The starting design was an antibody Fv directed against a CXXX repeat peptide modification system protein from Lachnospiraceae, and it sat mainly across the target's helices. All structures and binding outcomes described here were predicted, not measured.

Target: MKQINLKSISVEESKEVEKIYEDLNTSKVLFKLLATSDKEYIRNELLYCDIKKDYEIAQKKYSNWWSDIVERYGLDKSKQQEYVVDFNSHVIFKFQE

Starting design: VH: QVQLVQSGAEVKKPGSSVKVSCKASGYSFTKDSLHWVRQAPGQGLEWMGWIYARFGVTQYNEKFKGRVTITADKSTSTAYMELSSLRSEDTAVYYCARLNRGLDYWGQGTTVTVSS VL: DIQMTQSPSSLSASVGDRVTITCKASQNIGDFLAWYQQKPGKAPKSLISSESPFHSGVPSRFSGSGSGTDFTLTISSLQPEDFATYFCQQYYSFPVTFGQGTKVEIK

Structure prediction before any mutation:
């Protein structure tokens, strides 16, 4: 798949969203591994609720970050879910269909 | 910046135990899982187990069945892996690593040599 | 346990070559796969998870593709620093498992 570069962002903006993305990934990976594990005690309901709560917090931060960026750089809000940040080059891109 | 700094090399006799430490910095230690992976000389990577430090939840590779204990000290952001009943085939480099997008940050490794 | 089988076990290539390494999972793991580079005497270095975006500090010549059971790591133009051993890893379910490795050597 080819990338279509849309906008460069600041290093500070890029690092901010990378940290939020790491928080999302933490919860996503933990939830997946625990849900597919055959160890009963690992599927503890309090643990799942804790992970889900962290995920929801991170998801709200991620959504807010994108909302701010889309407005700041004049990007198409209806296409927001297609946008990705390249943390190496600090560029917002999307994949070519 | 995420860093994982491990304790120094160890030389052990068969039948003894080793405890390797892994001090984390640059991220919320209690949020991400921490994994232990070893590599025998000239061999591939072998996952040993993990800890979710917030609740002390652990899971171990059944290959090690009861010989591995992983713990964490949240106040010092340090994880520990203890391997008991050491054998010569336990000679390896032991790594700690954070899981996020795969094992994205690794400790420098701790060489454990088991010899008579 | 999920078995991860890499191909080839080793290959020889020249600087500038396109290199392709494959990894096959014994069951569907969705996109919970990562690739690592390891040089002698060093810890493995994370290259790519199948879940975008790309890890910070990884050159753009590295790309991963695939989902389900069949995955590919591609180096579009091999550089001198890319001579290393490459591992795939699934983190879909416990126990976490690695491929046996693919050694990329200078021709």
């Amino acid at each position: 798949m080819k990338q279509i570069n849309l906008k460069s962002i600041s290093v500070e903006e890029s690092k901010e969203v990378e940290k939020i993305y790491e928080d999302l990934n933490t919860s996503k990976v933990l939830f997946k591994l625990l849900a597919t594990s055959d160890k009963e005690y690992i599927r503890n309901e309090l643990l799942y609720c804790d992970i889900k709560k962290d995920y929801e917090i991170a998801q709200k931060k991620y959504s807010n970050w994108w909302s701010d960026i889309v407005e700041r750089y004049g990007l198409d809000k209806s296409k927001q879910q297609e946008y990705v940040v390249d943390f190496n080059s600090h560029v917002i891109f999307k994949f070519q269909e | 910046q995420v860093q994982l700094v491990q304790s120094g090399a160890e030389v052990k006799k068969p039948g003894s135990s080793v405890k390797v430490s892994c001090k984390a910095s640059g991220y919320s230690f209690t949020k991400d899982s921490l994994h232990w992976v070893r590599q025998a000389p000239g061999q591939g990577l072998e996952w040993m187990g993990w800890i979710y430090a917030r609740f002390g939840v652990t899971q171990y590779n059944e290959k090690f069945k009861g010989r591995v204990t992983i713990t964490a000290d949240k106040s010092t952001s340090t994880a520990y892996m203890e391997l008991s009943s050491l054998r010569s085939e336990d000679t390896a480099v032991y790594y700690c690593a954070r899981l996020n997008r795969g094992l994205d940050y690794w400790g420098q490794g701790t060489t454990v040599t088991v010899s008579s | 346990d999920i078995q991860m089988t890499q191909s080839p076990s080793s290959l020889s290539a020249s600087v500038g070559d396109r290199v392709t390494i494959t990894c096959k999972a014994s069951q569907n793991i969705g996109d919970f796969l990562a690739w690592y580079q390891q040089k002698p005497g060093k810890a493995p270095k994370s290259l790519i998870s199948s879940e975008s975006p790309f890890h910070s500090g990884v050159p753009s010549r590295f790309s991963g593709s695939g989902s389900g059971t069949d995955f590919t790591l591609t180096i579009s133009s091999l550089q001198p620093e890319d001579f290393a051993t490459y591992f795939c890893q699934q983190y879909y379910s416990f126990p976490v498992t690695f491929g046996q490795g693919t050694k990329v050597e200078i021709k």

Binder residues carry the prefix H: (heavy chain) or L: (light chain), and target residues have none. Numbering is sequential along each chain.

CDR-H3 met an acidic patch, pairing H:R98 with E22 and H:R101 with E18. In CDR-H2, aromatic side chains covered L30, L34 and L47, while H:R54 formed salt bridges with D50 and D54. The light chain lay against Y21, K28, V29 and K32 and reached the loop bearing F87 and N88. Each trial modified the best design so far, termed the parent, and was compared with it.

## Trial 1

The predicted consequence of Y to E at position H:52, F to N at H:55 and S to D at L:52 was greatly weakened binding. In the parent, H:Y52 and H:F55 both rested on L47, and L:S52 made a backbone hydrogen bond with Y21. The variant could not be placed reliably, perhaps because polar side chains suited the leucine surface poorly.

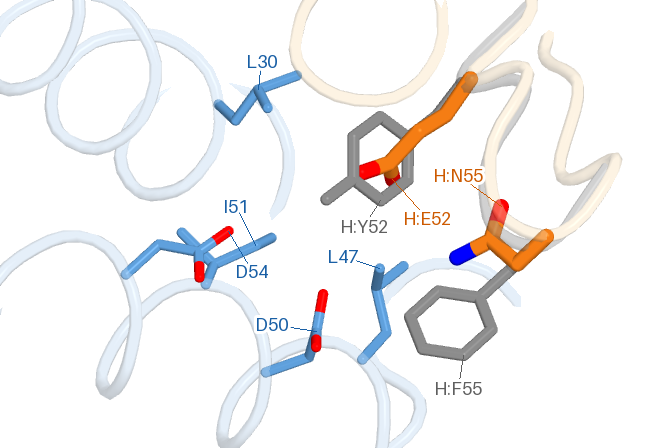
Y to E at H:52 and F to N at H:55, overlaid on the parent's pose near L30, L47 and D50, with old side chains gray, new ones orange and target residues blue. The close-ups each come from a single predicted structure, whose polar contacts are dashed; the text counts only contacts that most of the models share.

## Trial 2

The substitutions modeled here were L to I at position H:99 and Y to V at L:91, and they appeared to leave binding essentially unaffected. Both original residues leaned on V29. L:V91 kept that contact whereas H:I99 only grazed it, suggesting some tolerance for differently shaped hydrophobic groups. The parent was retained.

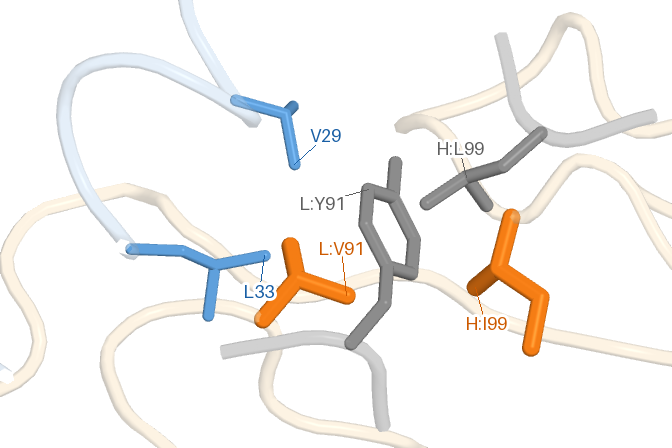
Y to V at L:91 and L to I at H:99, beside target V29 and L33.

## Trial 3

The computed effect of P to A at position L:53, F to L at L:54 and Y to R at L:91 on binding was strongly negative. L:P53 had nestled against Y21 and F87, while L:F54 was marginal to the interface. No dependable pose emerged, but losing the proline ring or bringing a charge against nonpolar V29 may have been costly.

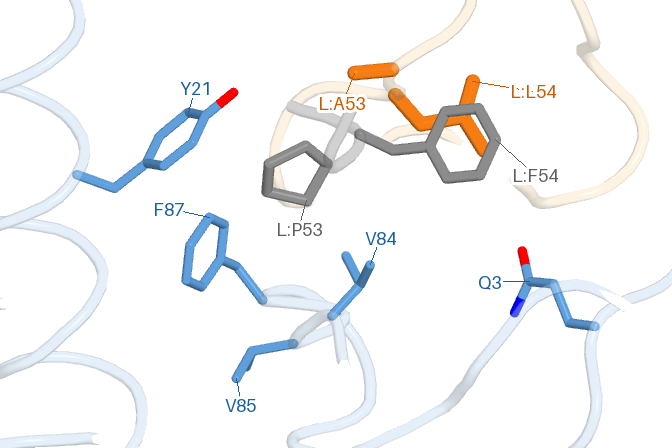
F to L at L:54 and P to A at L:53, overlaid on the parent's pose near Y21, V84 and F87.

## Trial 4

For the variant with F to Y at position H:55, F to Y at L:54 and Y to P at L:92, the interface was predicted to bind better. H:Y55 stayed on L47 and gained a hydrogen bond to D50, as suits a hydroxyl-bearing ring at the border of hydrophobic and acidic surfaces. L:Y54 settled against D86, and L:P92 preserved the contacts with K32 and T36. Their contributions could not be separated, and all three were carried forward.

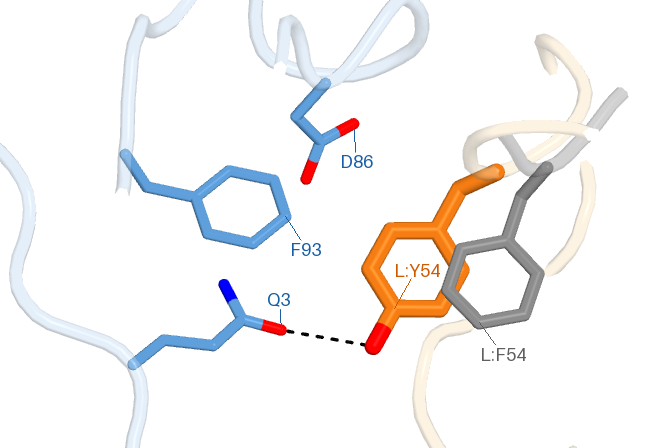
F to Y at L:54, with target Q3, D86 and F93.

## Trial 5

The expected consequence of V to M at position H:57, R to H at H:101 and S to T at L:93 was weakened binding. H:H101 hydrogen-bonded to N25 but lacked the arginine's salt bridges with E18 and E22. H:M57 exchanged contact with I42 for L47, and L:93 remained peripheral. Either heavy-chain change might have contributed, and the parent was kept.

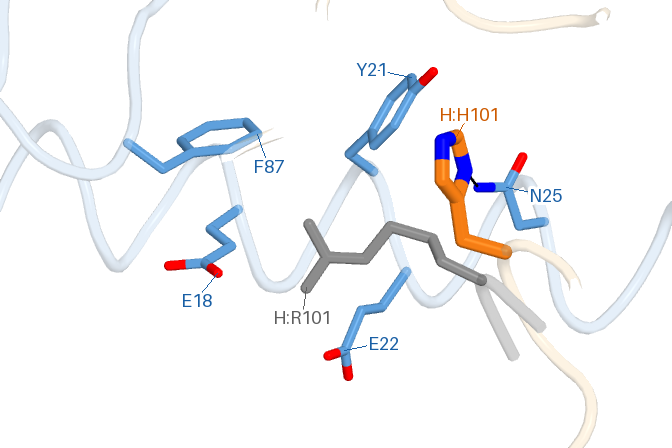
R to H at H:101, among target E18, Y21, E22 and N25.

## Trial 6

This trial modeled Q to Y at position H:59 and P to R at L:53, which appeared to impair binding severely. H:Q59 had hydrogen-bonded to S37, whereas L:P53 only brushed Y21 in this parent. Both replacements were bulkier and may have fitted poorly, although the variant's placement was too uncertain to tell.

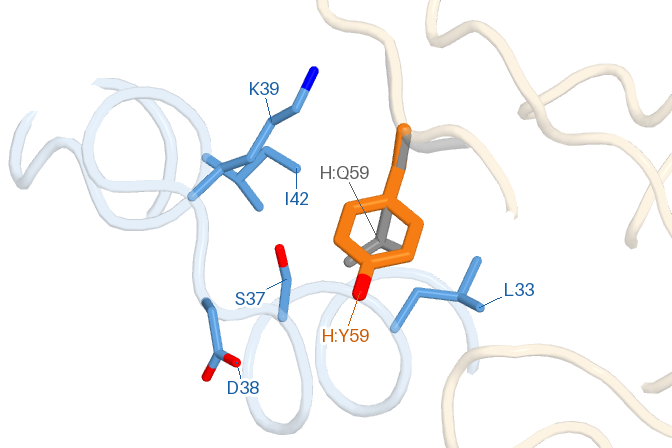
Q to Y at H:59, overlaid on the parent's pose near S37, K39 and I42.

## Trial 7

The predicted effect of N to H at position H:100, R to H at H:101 and P to F at L:53 on binding was markedly negative. H:H100 kept a hydrogen bond to T26 but lost the one to the E22 backbone, and L:F53 found no stable partner. The salt bridges from H:101 disappeared, as did that between H:R98 and E22, suggesting a looser hold on the acidic patch.

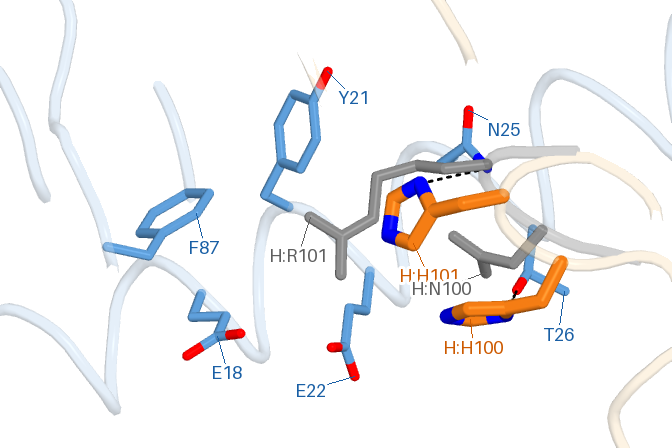
R to H at H:101 and N to H at H:100, near target E18, E22, N25 and T26.

## Trial 8

With R to N at position H:98 and S to Y at L:93, the interface was computed to bind far worse. No trustworthy pose was obtained. Neutral asparagine could not replace the salt bridge to E22, a plausible cause, although a large ring at L:93, where serine had skimmed T36, may also have interfered.

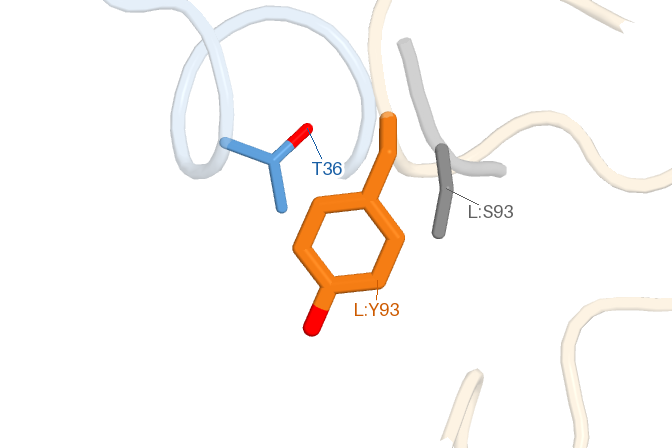
S to Y at L:93, beside target T36.

## Trial 9

The modeled consequence of F to I at position L:32 and S to D at L:56 was much weaker binding. L:F32 had lain against K32, and L:S56 had sat near E18. The new contacts could not be established, but isoleucine lacks a flat face for the lysine chain, and aspartate may have repelled the glutamate.

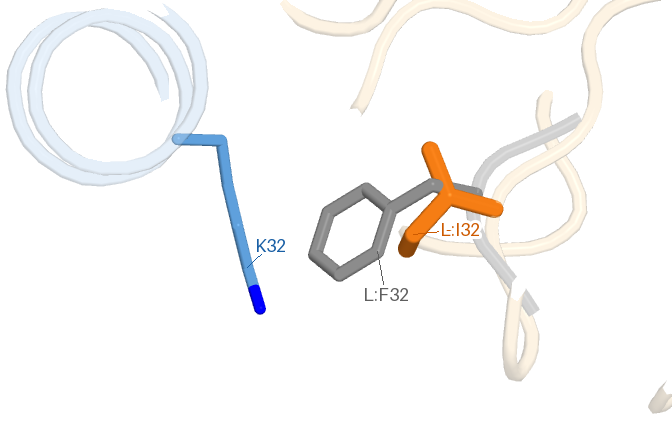
F to I at L:32, overlaid on the parent's pose beside target K32.

## Trial 10

Modeled next were S to I at position L:52 and S to R at L:56, which appeared to leave binding about the same. L:R56 turned a glancing contact with E18 into a salt bridge, while L:52 stayed at the fringe. Meanwhile H:R101 lost its packing against E18 and L:P92 its backbone hydrogen bond with T36, possibly offsetting the gain. Neither substitution was kept.

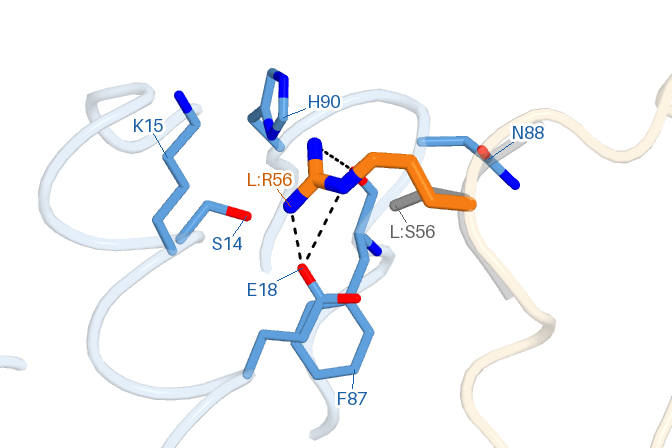
S to R at L:56, near target E18, F87 and N88.

## Trial 11

The expected effect of D to I at position H:32, R to T at H:101 and S to G at L:93 on binding was roughly neutral, and the parent stood. H:I32 gave up a hydrogen bond to T26 but pressed against E22 and T26, H:T101 lost the salt bridges, and L:G93 remained peripheral. New hydrogen bonds, from the H:N100 backbone to N25 and from L:S52 to Y21, may have compensated. Arginine at H:101 therefore seemed replaceable in this setting.

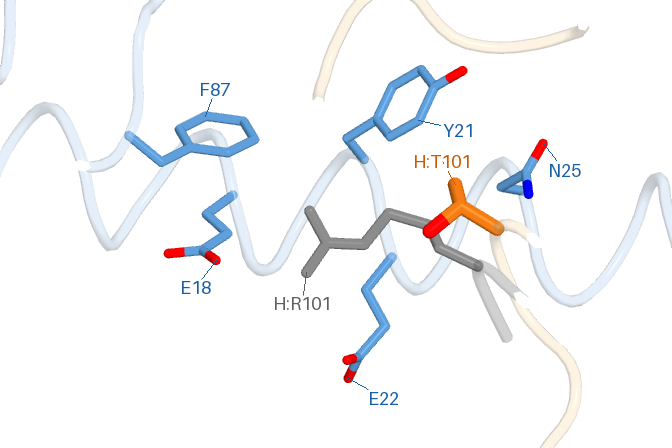
R to T at H:101, among target E18, Y21, E22 and N25.

## Trial 12

For the variant with F to W at position L:32 and V to S at L:96, the interface was predicted to bind better. Where phenylalanine had reached only K32, the larger indole spanned K28, V29 and K32. L:96 lost a faint contact with target L33, and L:S56 gained a hydrogen bond to E18. Broader coverage of the helix was the likeliest explanation, though it was not isolated, and both substitutions entered the parent.

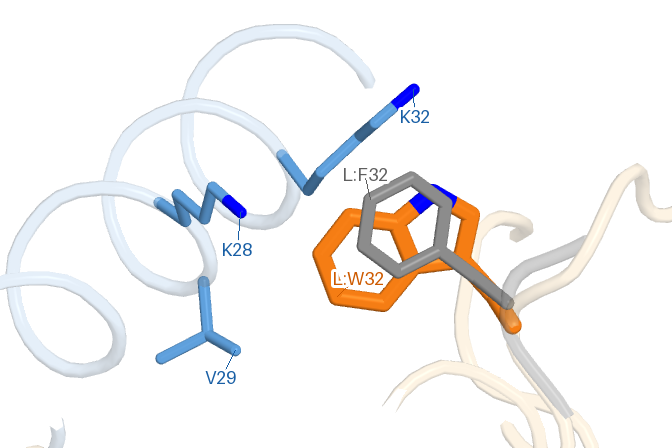
F to W at L:32, with target K28, V29 and K32.

## Trial 13

The computed consequence of R to G at position H:54, R to E at H:98 and S to A at L:56 was sharply weakened binding. These substitutions removed the groups that had formed salt bridges with D50, D54 and E22, and the hydroxyl directed at E18. The pose was unresolved, but the reversed charge at H:98 may also have repelled E22.

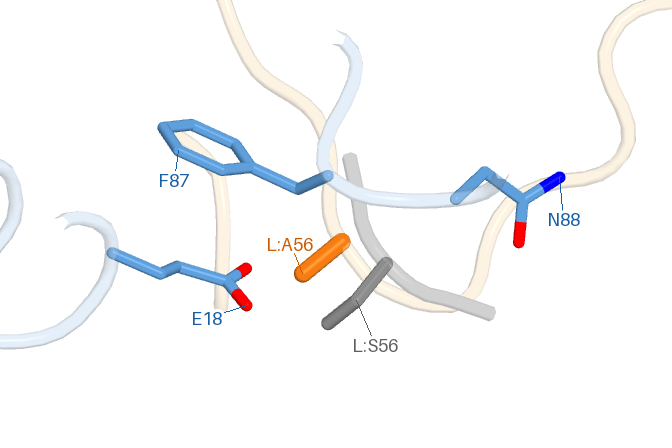
S to A at L:56, overlaid on the parent's pose near E18, F87 and N88.

## Trial 14

Modeled in this case were S to L at position H:33, V to L at H:57 and P to Y at L:92, which appeared to enhance binding. H:L33 rested on L30, which serine had scarcely reached, and H:L57 extended beyond I42 to Y41 and E45. The restored L:Y92 lay more closely against T36 and made a backbone hydrogen bond with K32. H:Y52 and H:Y55 also picked up target L46, suggesting fuller burial of the hydrophobic surface. This variant became the parent.

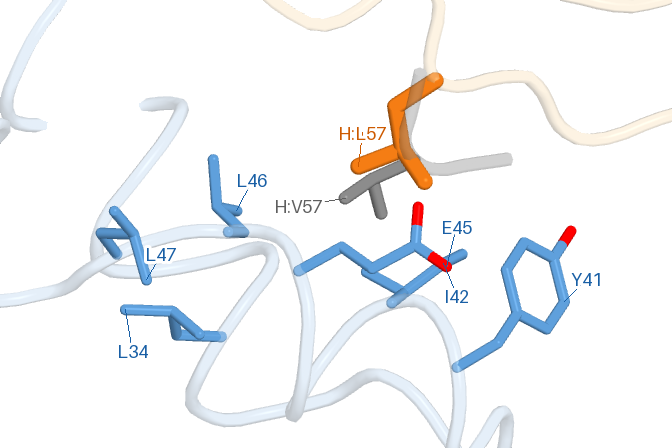
V to L at H:57, near target Y41, I42 and E45.

## Trial 15

The predicted effect of R to V at position H:98, E to Q at L:51 and Y to R at L:54 on binding was negative. L:R54 formed a new salt bridge with D86, and L:Q51 a backbone hydrogen bond with Y21. However, the salt bridges from H:98 to E22 and from L:51 to K28 vanished, and H:N100 lost its hold on E22. These losses presumably outweighed the gains, and the parent was retained.

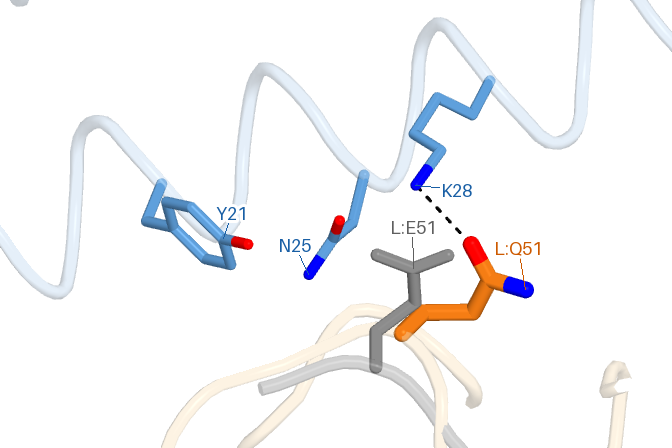
E to Q at L:51, with target Y21, N25 and K28.

## Final design and target preferences

The best design came from trial 14 and was predicted to bind far better than the start, with a confidently modeled interface. It differed from the start by H:L33, H:Y55, H:L57, L:W32, L:Y54 and L:S96.

Final design: VH: QVQLVQSGAEVKKPGSSVKVSCKASGYSFTKDLLHWVRQAPGQGLEWMGWIYARYGLTQYNEKFKGRVTITADKSTSTAYMELSSLRSEDTAVYYCARLNRGLDYWGQGTTVTVSS VL: DIQMTQSPSSLSASVGDRVTITCKASQNIGDWLAWYQQKPGKAPKSLISSESPYHSGVPSRFSGSGSGTDFTLTISSLQPEDFATYFCQQYYSFPSTFGQGTKVEIK

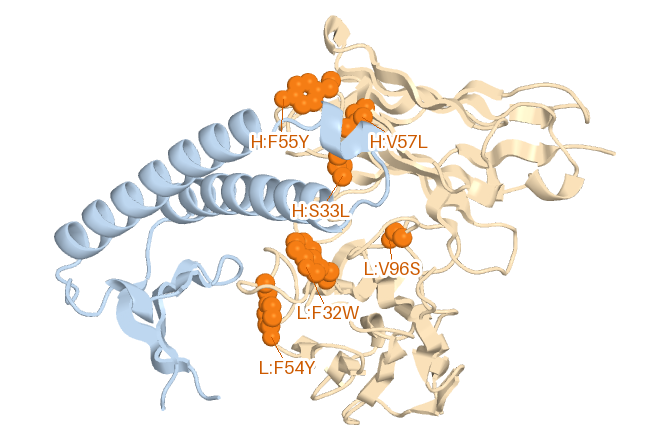
The whole final complex, with the target pale blue, the binder pale orange and side chains that differ from the start as orange spheres.

The predictions favored broad nonpolar coverage flanked by complementary charges. This meant leucines at H:33 and H:57 and aromatic rings at H:50, H:52 and H:55 over the surface around L30, I42, L46 and L47, together with tryptophan at L:32 across K28, V29 and K32. The favored polar partners were arginine at H:98 and asparagine at H:100 for E22, arginine at H:54 for D50 and D54, and glutamate at L:51 for K28.

The predictions disfavored every variant that replaced H:R98 or L:P53 or put histidine at H:101, as well as those with small polar or acidic replacements for the CDR-H2 rings or a new acid facing E18 or E22. Because substitutions were always made in groups, each positional preference remained an inference.